Our target is the protein component of ribonuclease P from Desulfobacterales: MEHTAPTIRHRFSKDDRLLARAEFVHLATNAPRVSDRYFIAFFASAKKQNSRIGITVSRKVGNAVTRNRIKRLAREFFRHHRNMLTRPLDVHLIAKREAAGSGGQTVFLSLENIFRRIESFKK

We start from this 64-residue minibinder: MDLSEEEIRDVMKVLRRQIEYYRERNGGKPITEEEFLEYMRAIFDEFGVSRELALEFFEILKNQ

This is the structural model for those sequences.
Amino acid sequence: MEHTAPTIRHRFSKDDRLLARAEFVHLATNAPRVSDRYFIAFFASAKKQNSRIGITVSRKVGNAVTRNRIKRLAREFFRHHRNMLTRPLDVHLIAKREAAGSGGQTVFLSLENIFRRIESFKK
Amino acid sequence: MDLSEEEIRDVMKVLRRQIEYYRERNGGKPITEEEFLEYMRAIFDEFGVSRELALEFFEILKNQ
């Protein structure tokens, strides 16, 4: 007389989930990217002696005027704050929708935070 | 909704640089498909790139 035949898998445990989570954490922590509300930044060791910046703004972020303003702000930030990067890096910024409505000070604070986190990245 | 040619070019430039950088950081070991999808997830999400399109990008880039 069997009352609980369908529940024989009681040894399947959260250990399987822990292994999957550890693999996820490892992948996420090794990616050379940093993001916040306003930007995604990918970075890599520079091909040249000096750091360089690229900026991409999707058309869905805003019209040409808005996209060009964001690009100009990012380039202005880099010109004044490139020394925050103590080693030569190629940094590629991707603007998120939230950047479209943000004032220049908000953009600069975001990029400053991003550059600090890039500098904290191991490697 | 499709990406413009300019957007595709910009995305591909980022992907190519990151595939190259992965190799540099890992002793010449090529990035795996699973690693690529996770490493680049943020840009794919931002541009609305499907998994299928992302894999097409990967196939193009790994042969260069």

The binder lays its first two helices across a target sheet that presents I40, F42, H92 and I94. Around this patch stand the target's positively charged R33, K47, R59 and K96, along with the acidic D90. Every structure and binding effect here is a computational prediction, and none is a laboratory measurement.

## Candidate 1: Y21A/R25F

Against the starting design, Y21A/R25F likely wins on binding. Both mutations sit in helix 1. Binder Y21 lies against target P32, A44 and S45, whereas alanine touches only A44. Binder R25 hydrogen-bonds to the backbone of target N30; phenylalanine instead settles against P32, F121 and K123, while binder N26 picks up the bond to N30.

Perhaps the small residue makes room for the ring, but we cannot divide the credit. This becomes the current lead.

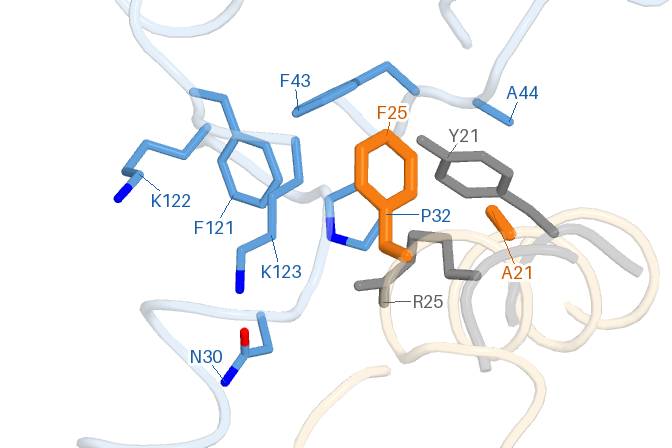
R25F and Y21A near target N30, P32, A44, F121 and K123, with old side chains gray, new ones orange and target residues blue. Here and below, any dashes link polar atoms that lie close in one sampled model; some don't hold up in repeat predictions, and the text doesn't count them.

## Candidate 2: A42E

The A42E variant is predicted to bind the target far better. In helix 2, alanine only touches target I40. Glutamate keeps that contact, hydrogen-bonds to S35 and forms a salt bridge with K96. Its length and charge appear to suit this polar rim of the sheet. We carry A42E forward, together with Y21A/R25F, as the current lead.

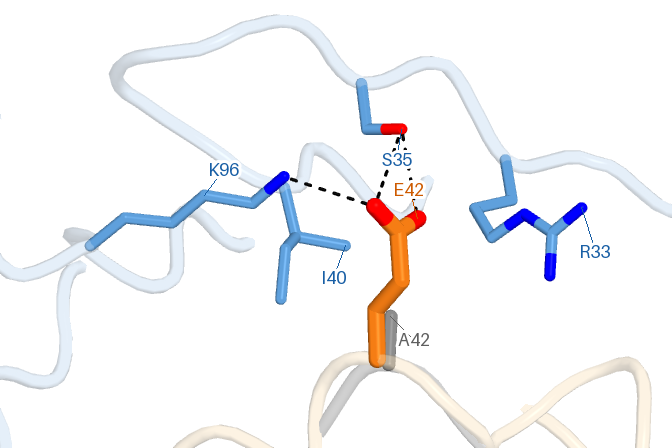
A42E with target R33, S35, I40 and K96.

## Candidate 3: R17F/M40N

Bottom line on R17F/M40N: much poorer predicted binding. Binder R17, in helix 1, pairs with target D90 and hydrogen-bonds to the S45 backbone. Phenylalanine lies against target F42, F43, D90 and H92, but can make neither polar bond. In helix 2, asparagine all but loses the methionine's contact with target F42. Either mutation could be costly, and we keep the current lead.

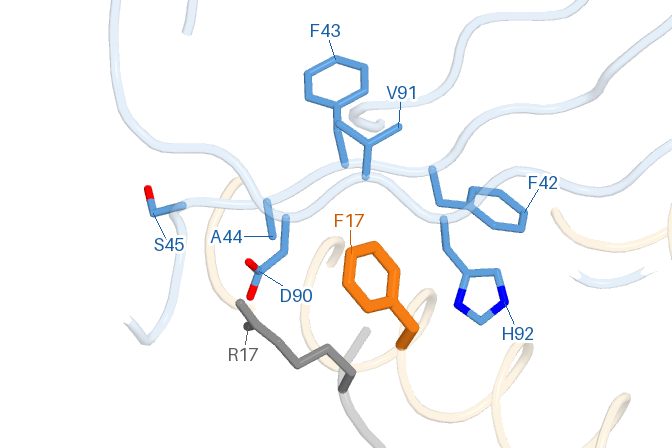
R17F with target F42, F43, S45, D90 and H92.

## Candidate 4: E46V

Against the current lead, E46V likely loses on binding by a wide margin. Binder E46, in helix 2, rests on target K96 and hydrogen-bonds to the R97 backbone. With valine, the binder adopts a different pose, and this residue meets target T56 and I94. An acid beside that basic stretch may help position the helix.

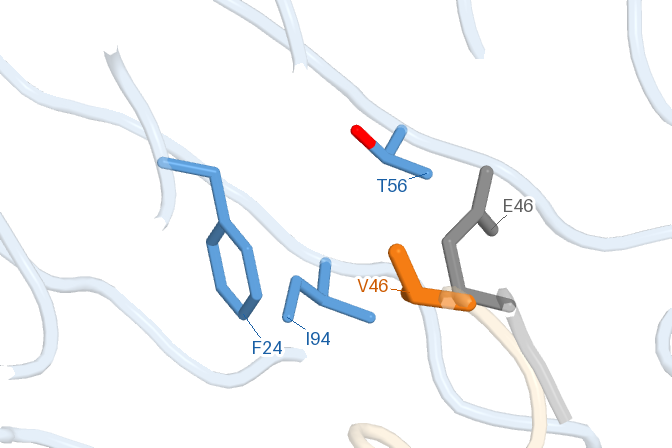
E46V with target F24, T56 and I94, the old binder laid onto the new pose.

## Candidate 5: R17F/Y39L

The R17F/Y39L variant is expected to bind far worse. Phenylalanine again trades the bonds to target D90 and S45 for packing. Binder Y39, in helix 2, spans target A31, P32, R33 and F42 and hydrogen-bonds to the P32 backbone. The smaller leucine keeps only A31 and R33. We cannot tell what that costs by itself.

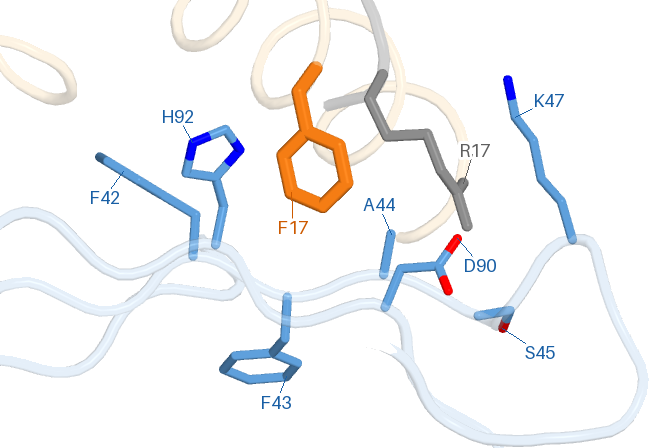
R17F with target F42, A44, S45, K47, D90 and H92.

## Candidate 6: Q18A/E46V

Bottom line on Q18A/E46V: poorer predicted binding. In helix 1, alanine still touches target F42 but lacks the glutamine's hydrogen bond to the F43 backbone. Valine this time stays on target K96, without the bond to R97. The loss is milder than with E46V alone, though the contacts don't establish why.

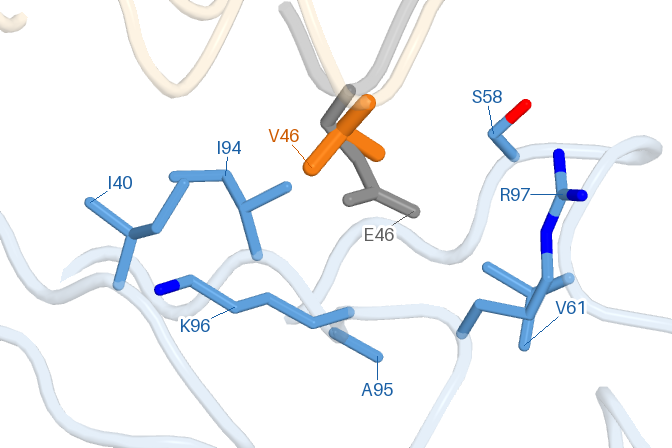
E46V with target I40, S58, I94, K96 and R97.

## Candidate 7: F25L/E38R

Against the current lead, F25L/E38R likely loses on binding. Leucine keeps the ring's contacts with target P32, F121 and K123, but no longer reaches F43. In helix 2, binder E38 makes a backbone hydrogen bond with target R33; arginine instead pairs with target E23 and touches L27. The smaller side chain, the charge reversal, or both may be responsible.

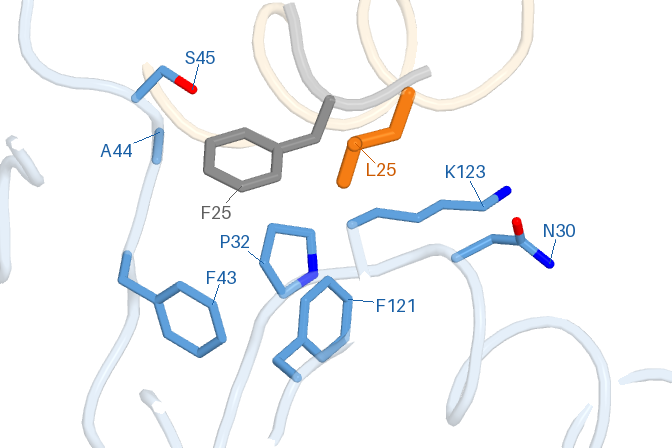
F25L with target P32, F43, F121 and K123.

## Candidate 8: R17F

The R17F variant is predicted to bind far worse, and now we see this mutation alone. The ring packs broadly, on target F42, F43, A44, D90 and H92, and removes a like-charge approach to K47. Yet the bonds to D90 and S45 vanish, as does binder Q18's bond to target F43. Those polar links seem to outweigh the added packing.

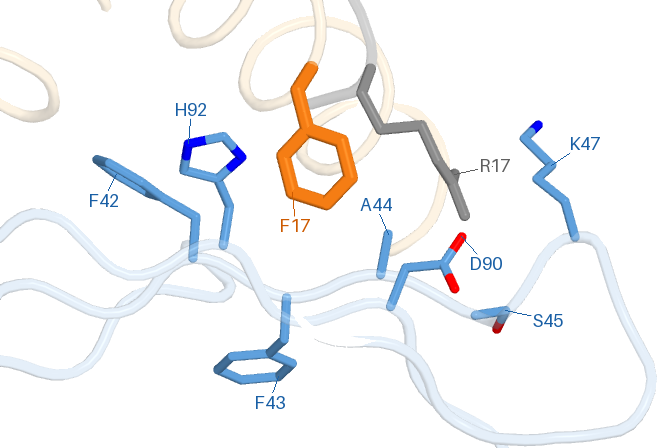
R17F alone, with target F42, F43, A44, S45, K47, D90 and H92.

## Candidate 9: E46Y

Bottom line on E46Y: much poorer predicted binding. Glutamate sits against target K96 and R97, but with tyrosine the binder finds no reliable placement, so we have no new contacts to read. A large neutral side chain and a small one have both fared badly here, which suggests a preference for the acid.

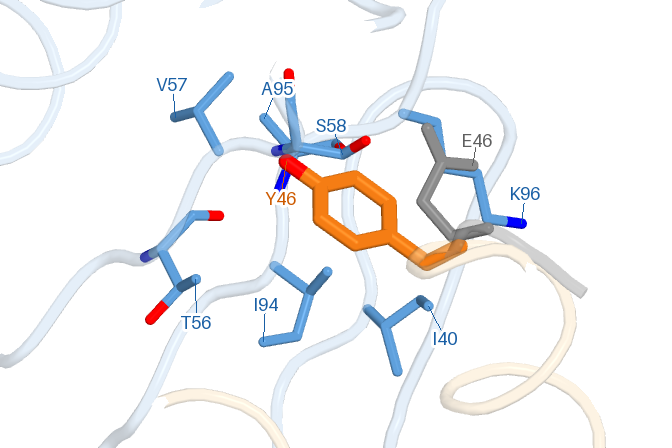
E46Y laid onto the earlier design's pose, with target I40, T56, S58, I94 and K96.

## Candidate 10: S4D

Against the current lead, S4D likely ties on binding. Binder S4, in the loop before helix 1, only grazes target R59, while aspartate forms a salt bridge with it. An exposed charge pair often gains little over contact with water, which may explain the tie. We don't carry it forward.

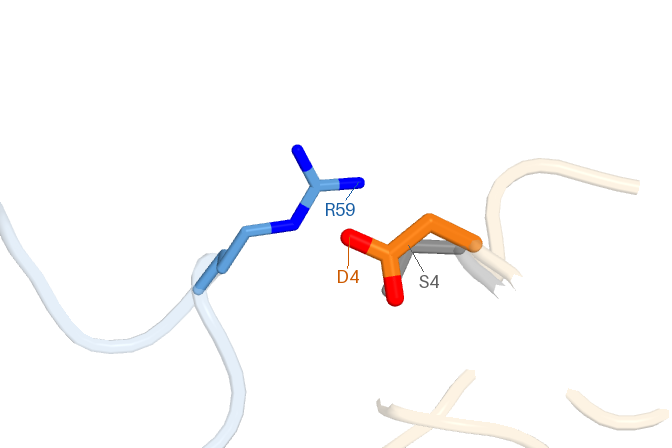
S4D with target R59.

## Candidate 11: R17F/N63D

The R17F/N63D variant is expected to bind far worse. Binder position 63, in helix 3, makes no lasting target contact as either asparagine or aspartate. Phenylalanine once more gives up the bonds to target D90 and S45, and since R17F alone loses heavily, it is the probable cause.

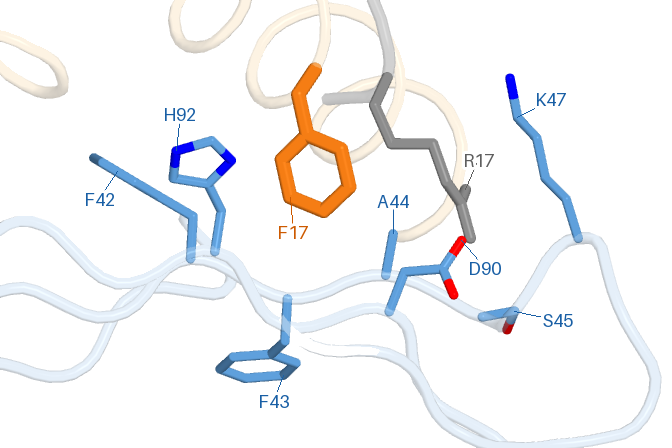
R17F with target F42, F43, S45, D90 and H92.

## Candidate 12: E24Q/E35Q

Bottom line on E24Q/E35Q: predicted binding essentially unaffected. In helix 1, binder E24 hydrogen-bonds to target S45, and glutamine bonds to that residue's backbone. In helix 2, binder E35 has no stable partner, whereas glutamine reaches target E23 and L27.

Neither charge looks essential. Notice that binder E46 also loses its bond to target R97, so that bond alone probably doesn't explain the preference for glutamate there. The current lead stands.

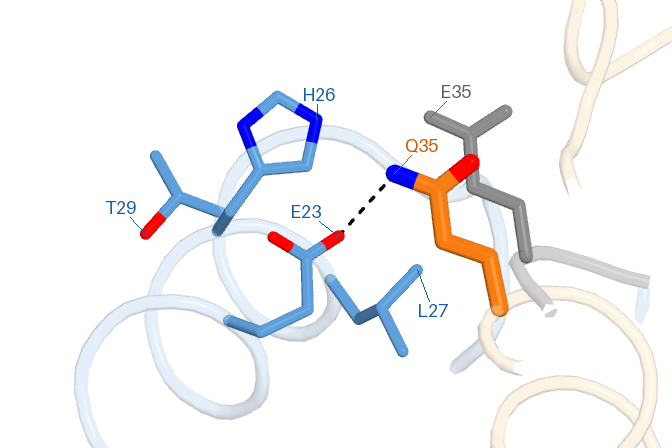
E35Q with target E23, H26, L27 and T29.

## Candidate 13: S4W/E7S

Against the current lead, S4W/E7S likely loses heavily on binding. Binder E7, early in helix 1, lies along target R59 and hydrogen-bonds to its backbone. Serine keeps neither contact, and tryptophan at position 4 finds no steady partner. Binder E46 also lets go of target K96 and R97. Losing E7 is a plausible cause, but the tryptophan may contribute.

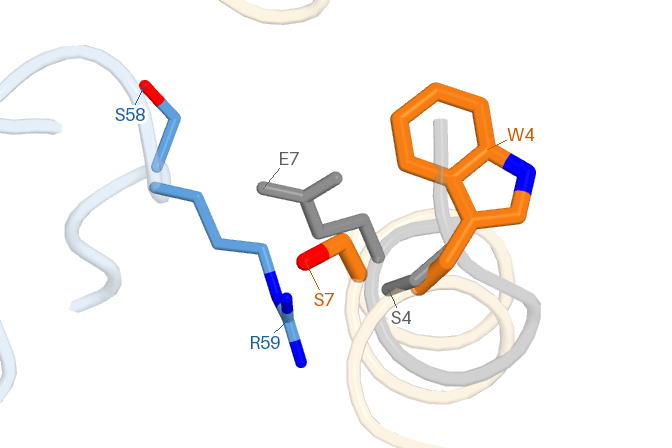
E7S and S4W with target S58 and R59.

## Candidate 14: S4D/E35Q

The S4D/E35Q variant is predicted to bind far worse, although each mutation has appeared in a tie. Neither new side chain holds the contacts it made earlier, and binder E7 stops packing against target R59. The original residues barely engage the target, so the contacts don't explain a loss this large.

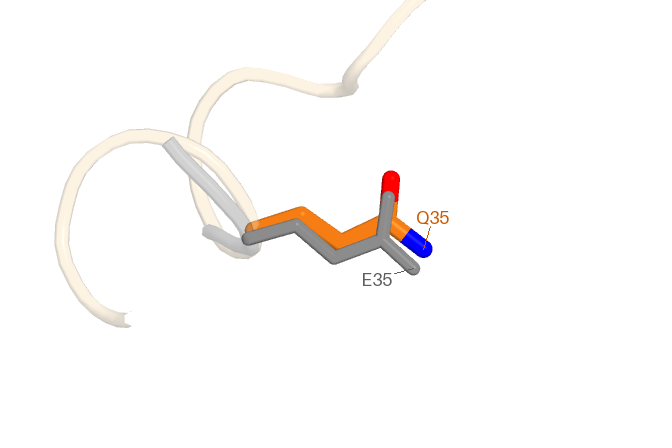
E35Q, the old binder laid onto the new pose, with no target residue close enough to draw.

## Candidate 15: V14P/R17F

Bottom line on V14P/R17F: much poorer predicted binding. Binder V14, in the middle of helix 1, sits on target F42 and H92; proline touches H92 and I94 instead. Phenylalanine again forfeits the bonds to target D90 and S45. R17F is already costly, so we cannot read the proline's share.

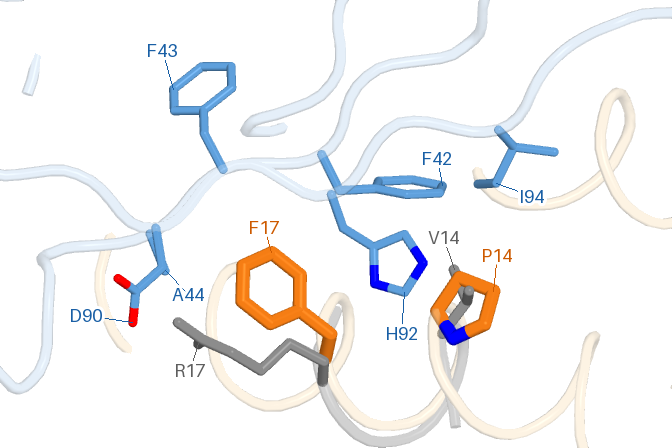
R17F and V14P with target F42, F43, D90, H92 and I94, the old binder laid onto the new pose.

## Candidate 16: V14P

Against the current lead, V14P alone likely loses on binding by a wide margin. Proline keeps target H92 but leaves F42. Binder E7, Q18 and E24 also lose their hydrogen bonds to target R59, F43 and S45. Proline lacks the backbone NH that a helix relies on, so it probably disturbs this whole binding face.

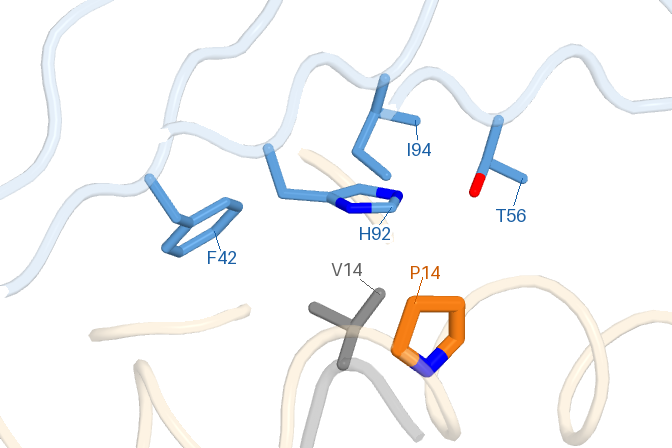
V14P with target F42, T56, H92 and I94.

## What this target wants

Our best design is candidate 2, which carries Y21A/R25F/A42E and is predicted to bind far better than the start, with a confidently modelled interface: MDLSEEEIRDVMKVLRRQIEAYREFNGGKPITEEEFLEYMREIFDEFGVSRELALEFFEILKNQ

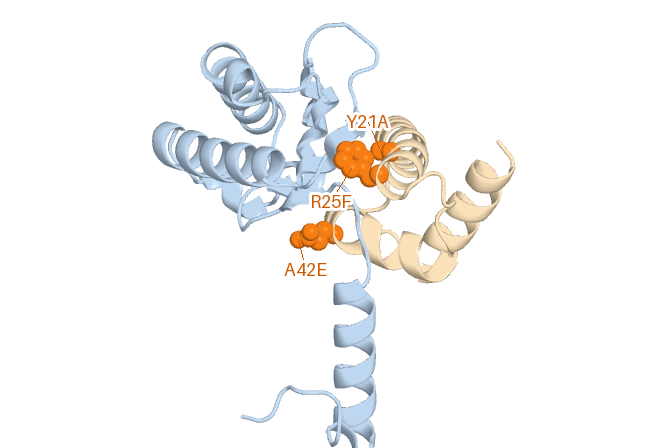
The final complex, target pale blue and binder pale orange, with side chains that differ from the start as orange spheres.

The predictions favor a hydrophobic center with well-placed charges around it. Binder V14, Y39, M40 and I43 cover target F42 and its neighbors, while an aromatic residue at 25, paired with a small one at 21, reaches target P32 and F121.

The clearest charge preferences are glutamate at binder positions 42 and 46, beside target K96, and arginine at 17, facing target D90. Binder E7 and Q18 bond to the target's backbone and look worth keeping, though neither is tested alone.

The predictions argue against proline at 14, phenylalanine at 17, and valine or tyrosine at 46. Extra peripheral contacts from positions 4 and 35 bring no predicted gain, and mutations that look harmless separately can be costly together.